The binder covered a mostly helical surface on a DUF722 domain-containing protein from Fructobacillus, where hydrophobic side chains lay among acidic and other polar ones. It was a minibinder of 73 residues. All structures and outcomes here were computed, so the effects on binding, however reasonable, remain predictions.

Target sequence: MADKIDKLFREYFSGELEKNIALRKFELRSAQSADENIGGGRVENVNNEKTKVEGVLIKEYDDQELNLLQARYNAVHDFIVDNDLELVNMLDYYYDERKHYVWTKVARLVFKSERQCQNDRDKAKYRFLLRNTWIS

Starting binder: QRLKELSPEIRELLARLEAVEGEEVVRSAREYLGGPALNQARRPSTRAGREILIELDRAAREQAEREAEEEQQ

Co-folded model of the target and the binder:
């Protein structure tokens, strides 16, 4: 059974995490525009004159769903930037579900045995967990 | 395995890499583009350079895969 780290790596390398971040930002922008029209803007003080751009940035800052998506993305991104490119390539081949690569093909592409690739993957997951125990 | 020609995306990424890391890093990366040996290129010394190299490598591998598929036709 795939664990939480496998799921996160699949989301990152398949591009789903990036897509979900962009989608959430779009939802927040759309919701703010609708609220400004429907709410009528009857509160009369200087704070209601903030620019639409500033208001969108505040909502994005406060949104728990977006913050969690961003934190998950940053955790994987920071981890892979610190690793050797060879390892990153192997993970990219394996975890990008759009490619549908089995271990046999991944191993061939990176010129290693399947066993070595699986060991390297397991070590990478362990090192990632040690740095990111909050991800569960 | 080398790319037949550099896409605009790859050329832009190479230019960005040169701006951040200098000519030696980009010359080294160029030698290994599209192949499994990019880890033999000089490693960028900055975080920004490493990020660009990761993007560059992914783009080059994707282009190499597309070119290989087209040749099978």
């Amino acid at each position: 059974m795939a664990d939480k780290i496998d799921k996160l790596f699949r989301e990152y390398f398949s591009g789903e995490l990036e897509k979900n971040i962009a989608l959430r930002k779009f939802e927040l922008r759309s919701a703010q525009s609708a609220d400004e029209n429907i709410g009528g803007g009857r509160v009369e003080n200087v704070n209601n004159e903030k620019t639409k751009v500033e208001g969108v940035l505040i909502k994005e800052y406060d949104d728990q769903e977006l913050n969690l998506l961003q934190a998950r993305y940053n955790a994987v991104h920071d981890f892979i930037v610190d690793n050797d490119l060879e390892l990153v390539n192997m993970l990219d081949y394996y975890y990008d579900e759009r490619k549908h690569y089995v271990w046999t093909k991944v191993a061939r592409l990176v010129f290693k045995s399947e066993r070595q690739c699986q060991n390297d993957r397991d070590k990478a997951k362990y090192r990632f967990l040690l740095r990111n125990t909050w991800i569960s | 395995q080398r790319l037949k020609e550099l896409s605009p995306e790859i050329r832009e990424l190479l230019a960005r890499l040169e701006a951040v890391e200098g000519e030696e890093v980009v010359r080294s990366a160029r030698e290994y583009l599209g192949g499994p040996a990019l880890n033999q290129a000089r490693r960028p010394s900055t975080r920004a350079g490493r990020e660009i190299l990761i993007e560059l490598d992914r783009a080059a591998r994707e282009q190499a895969e597309r070119e290989a598929e087209e040749e099978q036709q």

In the starting model, the binder's third helix made most of the contacts. Its L53, I54 and D57 lay against target V81 and L85, flanked by salt bridges from binder R47 to target D78 and from binder R58 and R61 to target D92. The preceding loop also reached the target. Each variant was compared with the template, meaning the best design up to that point, and all swaps were in the binder.

The first variant combined P36A and N39P and was expected to be a weaker binder. In the template, these loop residues had touched the target, P36 resting on F111 and N39 hydrogen-bonding to E86. Proline cannot donate that bond, but the variant could not be placed reliably on the target, so neither swap could be singled out.

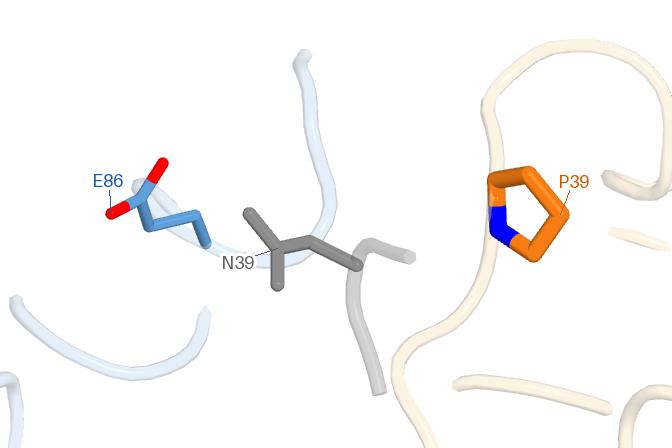
N39P near target E86, with the variant overlaid on the earlier pose, the old side chain in gray, the new in orange and target residues in blue. Each close-up shows one of several predicted models, with close polar atoms joined by dashes; the discussion ignores those that don't recur across predictions.

R43H with R50Y also lowered the expected binding strength. Binder R43, in the loop, had only grazed target V81 to D84, while R50 in the third helix had hydrogen-bonded to the backbone of target V81. The new pose was uncertain, though giving up positive charge beside an acidic stretch was a plausible cost.

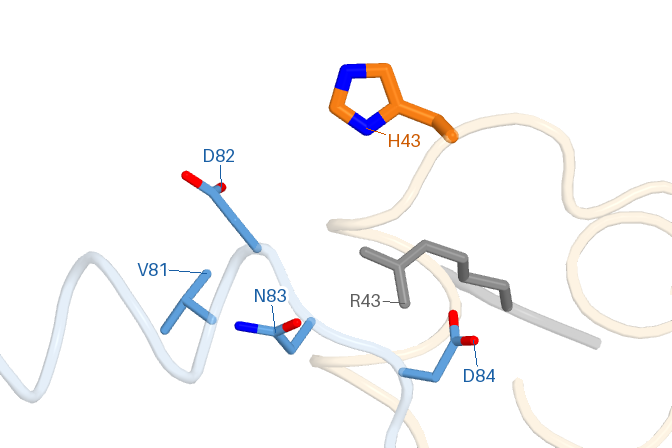
R43H beside target V81, D82, N83 and D84, with the variant overlaid on the earlier pose.

A variant carrying R43K and D57L was predicted to bind more weakly. Lysine preserved the loop's charge, but leucine could not replace the hydrogen bond from binder D57 to target N89. That loss may have mattered, although no dependable pose emerged to show it.

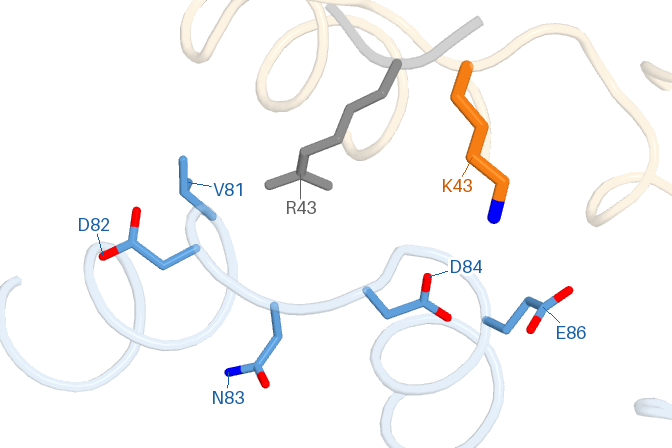
R43K with target V81 to D84 and E86.

For N39R plus E51T, the expectation was again a weaker binder. Binder N39 had bonded to target E86, and E51 in the third helix to target H77. Arginine could in principle pair with E86, whereas threonine may have been too short to reach H77. The model left the new contacts unresolved.

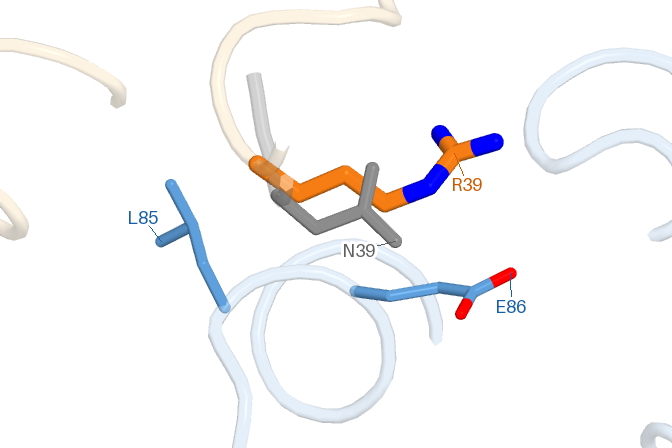
N39R next to target L85 and E86.

D57V and E65L, both in the third helix, gave what was expected to be a weaker binder. The original side chains had hydrogen-bonded to target N89 and Y101, respectively. Neither hydrophobic replacement could do so, a possible reason why the variant found no settled position.

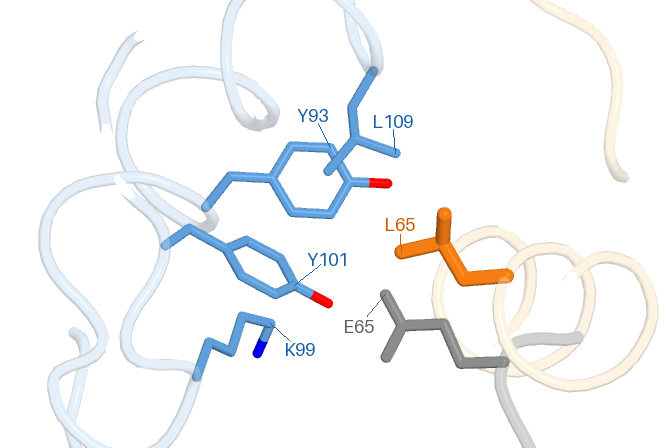
E65L among target Y93, K99, Y101 and L109.

With N39P and D57S together, the design was expected to be a much stronger binder. S57 kept both the packing on target L85 and the hydrogen bond to target N89, while P39 made no lasting contact. Binder Y32 gained a bond to N89, and binder R50 settled against target V81. Serine may have suited this acidic surface by staying polar without aspartate's charge. N39P had also appeared in a losing pair, which pointed toward D57S, but neither was tested alone. Both entered the template.

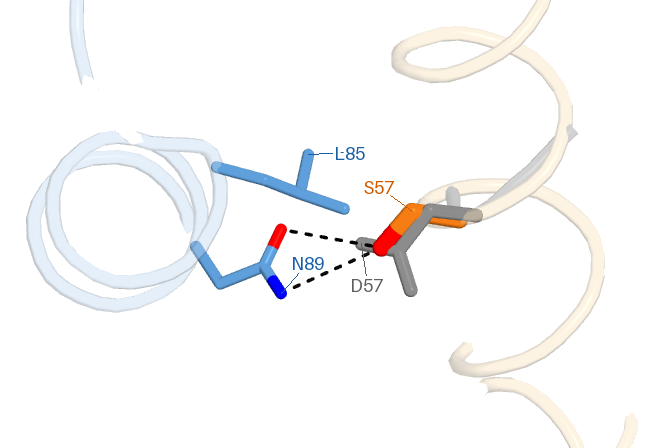
D57S with target L85 and N89.

R58M alone made for a far weaker predicted binder. From the third helix, R58 had formed salt bridges with target D92 and D96 and a hydrogen bond to the backbone of target F13. Methionine offered length without charge, and the pose became unreliable. Those polar contacts apparently outweighed any repulsion from nearby target R98.

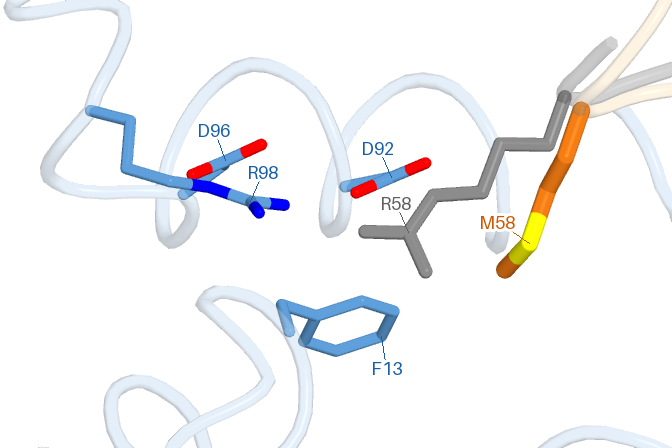
R58M among target F13, D92, D96 and R98.

Y32R, in the second helix, left the expected binding essentially unchanged. The tyrosine had lain on target L85 and bonded to target N89, whereas the arginine held no consistent contact. Binder R43 picked up a salt bridge to target D84, so the tyrosine's contacts were either dispensable or compensated. The template kept Y32.

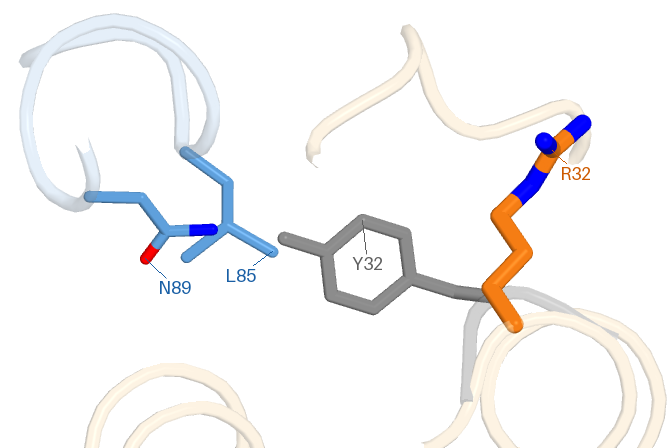
Y32R near target L85 and N89.

Shortening a third-helix side chain with L53A was expected to yield a weaker binder. Leucine had packed against target L85, which alanine scarcely reached, and binder Y32 lost its bond to target N89. The salt bridge from binder R43 to target D84 appeared here too, but seemingly could not make up for the thinner hydrophobic cover.

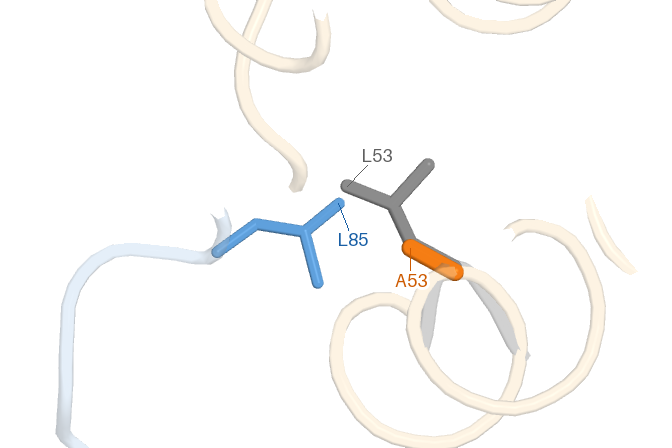
L53A opposite target L85.

The single swap S57L was predicted to weaken binding sharply. Serine had fitted against target L85 while bonding to target N89. Leucine added bulk and removed the hydroxyl, and no credible pose remained. Together with the earlier leucine and valine variants, this suggested that the site needed a compact polar side chain despite its hydrophobic neighbor.

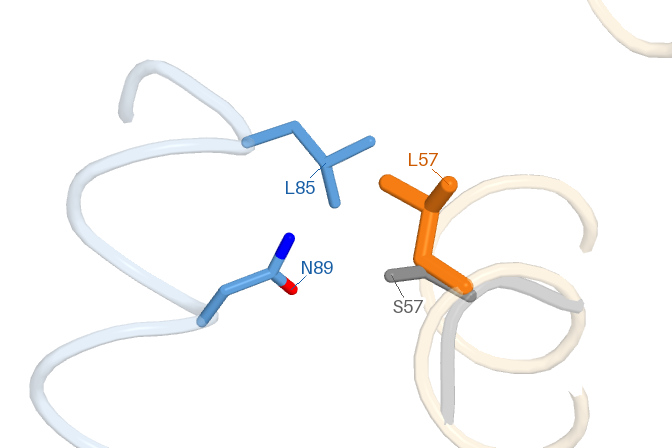
S57L beside target L85 and N89, with the variant overlaid on the earlier pose.

L38A paired with R58S was expected to be a much weaker binder. Loop residue L38 had no stable contact in this template, while R58 had engaged target F13, D92 and D96. The variant's placement was doubtful, but the result for R58M made the missing arginine the likelier cause.

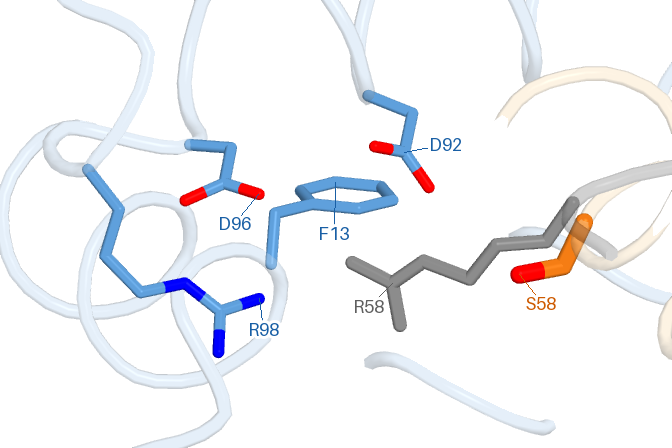
R58S with target F13, D92, D96 and R98.

P36A, this time by itself, produced a design expected to be a stronger binder. The alanine gave up proline's contact with target F111, and binder S57 stopped packing on target L85. In exchange, binder R43 formed a salt bridge with target E86 and binder E51 packed against target V81. A less constrained loop may have allowed this adjustment. The swap was carried forward, having fared differently than in the first variant, where position 57 was still aspartate.

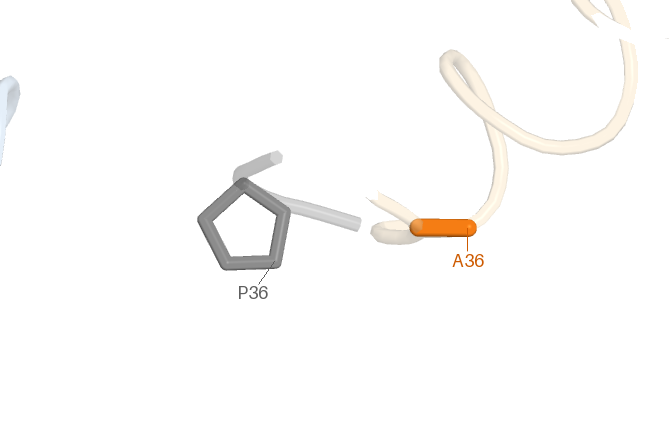
P36A, with the old binder overlaid on the new pose and no target residue close enough to draw.

Next came G35A and Q40R, which raised the expected binding strength. Neither position, in the second helix and the loop respectively, touched the target steadily before or after. Binder L38 and P39 now packed on target L85, and P39 on target E86 as well, while binder Y32 lost its contacts and R43 its salt bridge. Alanine may have steadied the helix, or arginine complemented the acidic surface, but their effects were not separated. Both joined the template.

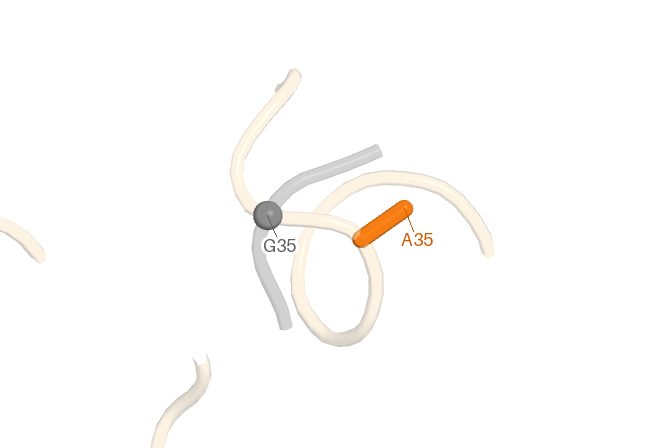
G35A, with no target residue near enough to be shown.

After L38I and E51H, a far weaker binder was expected. Isoleucine, which branches closer to the backbone, lost the loop's packing at position 38 on target L85. H51 kept the hydrogen bond to target H77 and also touched target V81, while binder R47 gained bonds to target D82 and the D78 backbone. The lost packing or glutamate's missing charge may have contributed, but the contacts did not explain so large a drop.

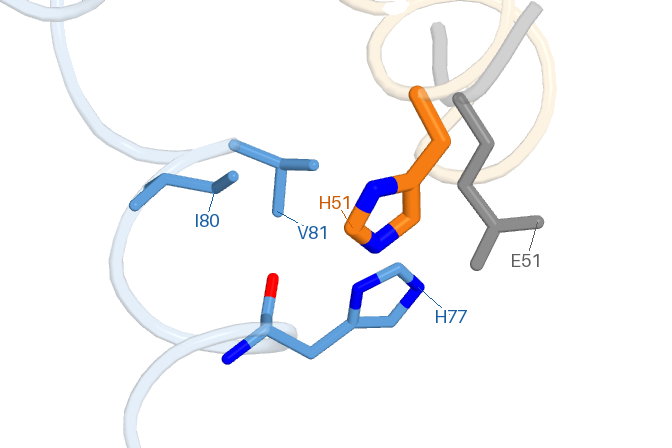
E51H with target H77, I80 and V81.

The variant with R47Q and R61S was expected to bind far less strongly. Binder R47 had paired with target D78. Binder R61 had paired with target D92, bonded to N89 and lain against Y93. Neutral replacements removed charge at widely spaced points on the third helix, probably explaining the poorly defined pose, though their shares were unknown.

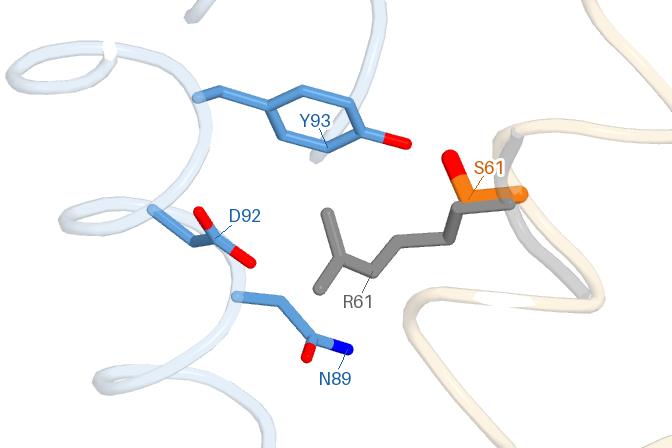
R61S near target N89, D92 and Y93, with the variant overlaid on the earlier pose.

R50Y alongside R61V likewise came out as a much weaker predicted binder. Binder R50 only brushed target V81 in this template, so R61 had more to lose. Valine, like serine, lacked the reach and charge to engage target D92, although the uncertain pose left room for a penalty from the tyrosine too.

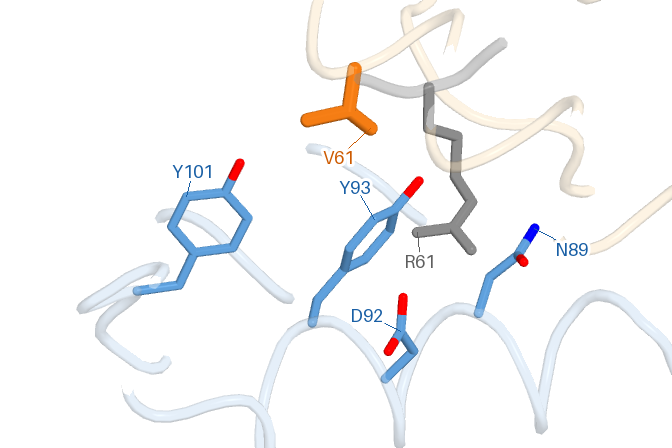
R61V among target N89, D92, Y93 and Y101.

Combining R47H with S57A cut the expected binding strength steeply. The template's R47 had made a salt bridge with target D78, and its S57 a hydrogen bond with target N89. Histidine is shorter than arginine and mostly neutral, and alanine has no hydroxyl. Either loss could have left the binder without a clear pose.

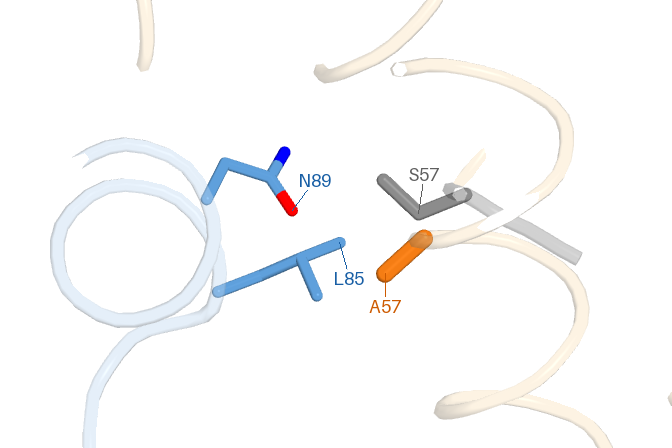
S57A beside target L85 and N89.

L38W and R43I, both in the loop, were expected to make a far weaker binder. L38 had packed on target L85, and R43 had skimmed target V81, D82 and N83. Tryptophan may have been too large for that spot, or isoleucine ill suited to the polar edge. With no trustworthy pose, the cause stayed open.

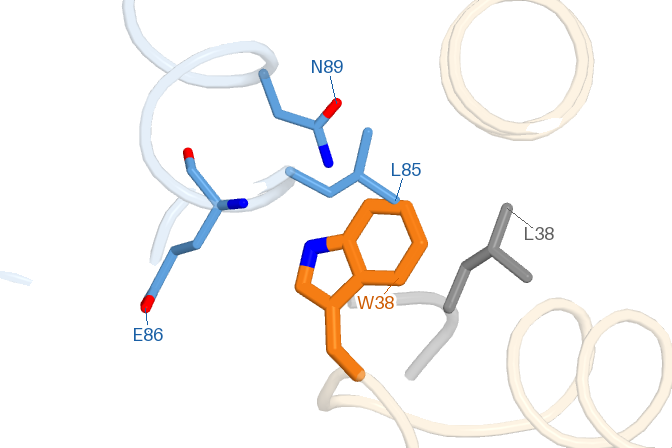
L38W near target L85, E86 and N89, with the variant overlaid on the earlier pose.

The best design overall carried G35A, P36A, N39P, Q40R and D57S. It had a confidently modelled interface and was expected to be a much stronger binder than the starting design.

Final binder: QRLKELSPEIRELLARLEAVEGEEVVRSAREYLGAAALPRARRPSTRAGREILIELSRAAREQAEREAEEEQQ

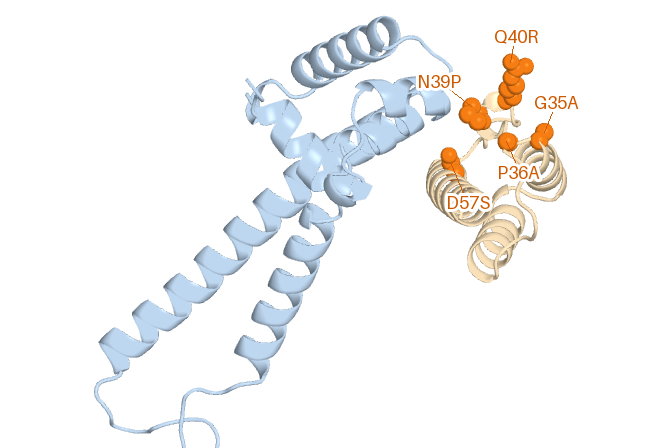
The final complex, with the target in pale blue, the binder in pale orange and the side chains changed from the start as orange spheres.

Overall, the predictions favored hydrophobic cover over the middle of this surface. Binder L38, P39 and L53 gathered around target L85, while binder I54, never varied, packed on target I80, V81 and V88. Leucine did better than alanine at 53, and no variant replacing L38 improved on its template. At binder position 57, the preference was for a small, neutral hydrogen-bonding side chain facing target N89, with serine in the best designs and hydrophobic residues only in losing ones.

Around that center, the models favored long, positive side chains at binder positions 58 and 61 for target D92, and at 47 for target D78. The evidence was clearest for R58, since the others were changed only in paired swaps. Binder E51 and E65 supplied polar partners for target H77 and for target K99 and Y101, respectively, while contacts from binder Y32 and P36 appeared expendable. The changes the predictions most disfavored were removing the anchoring arginines and putting hydrophobic bulk at 57, with trimming the cover over target L85 a further one to avoid.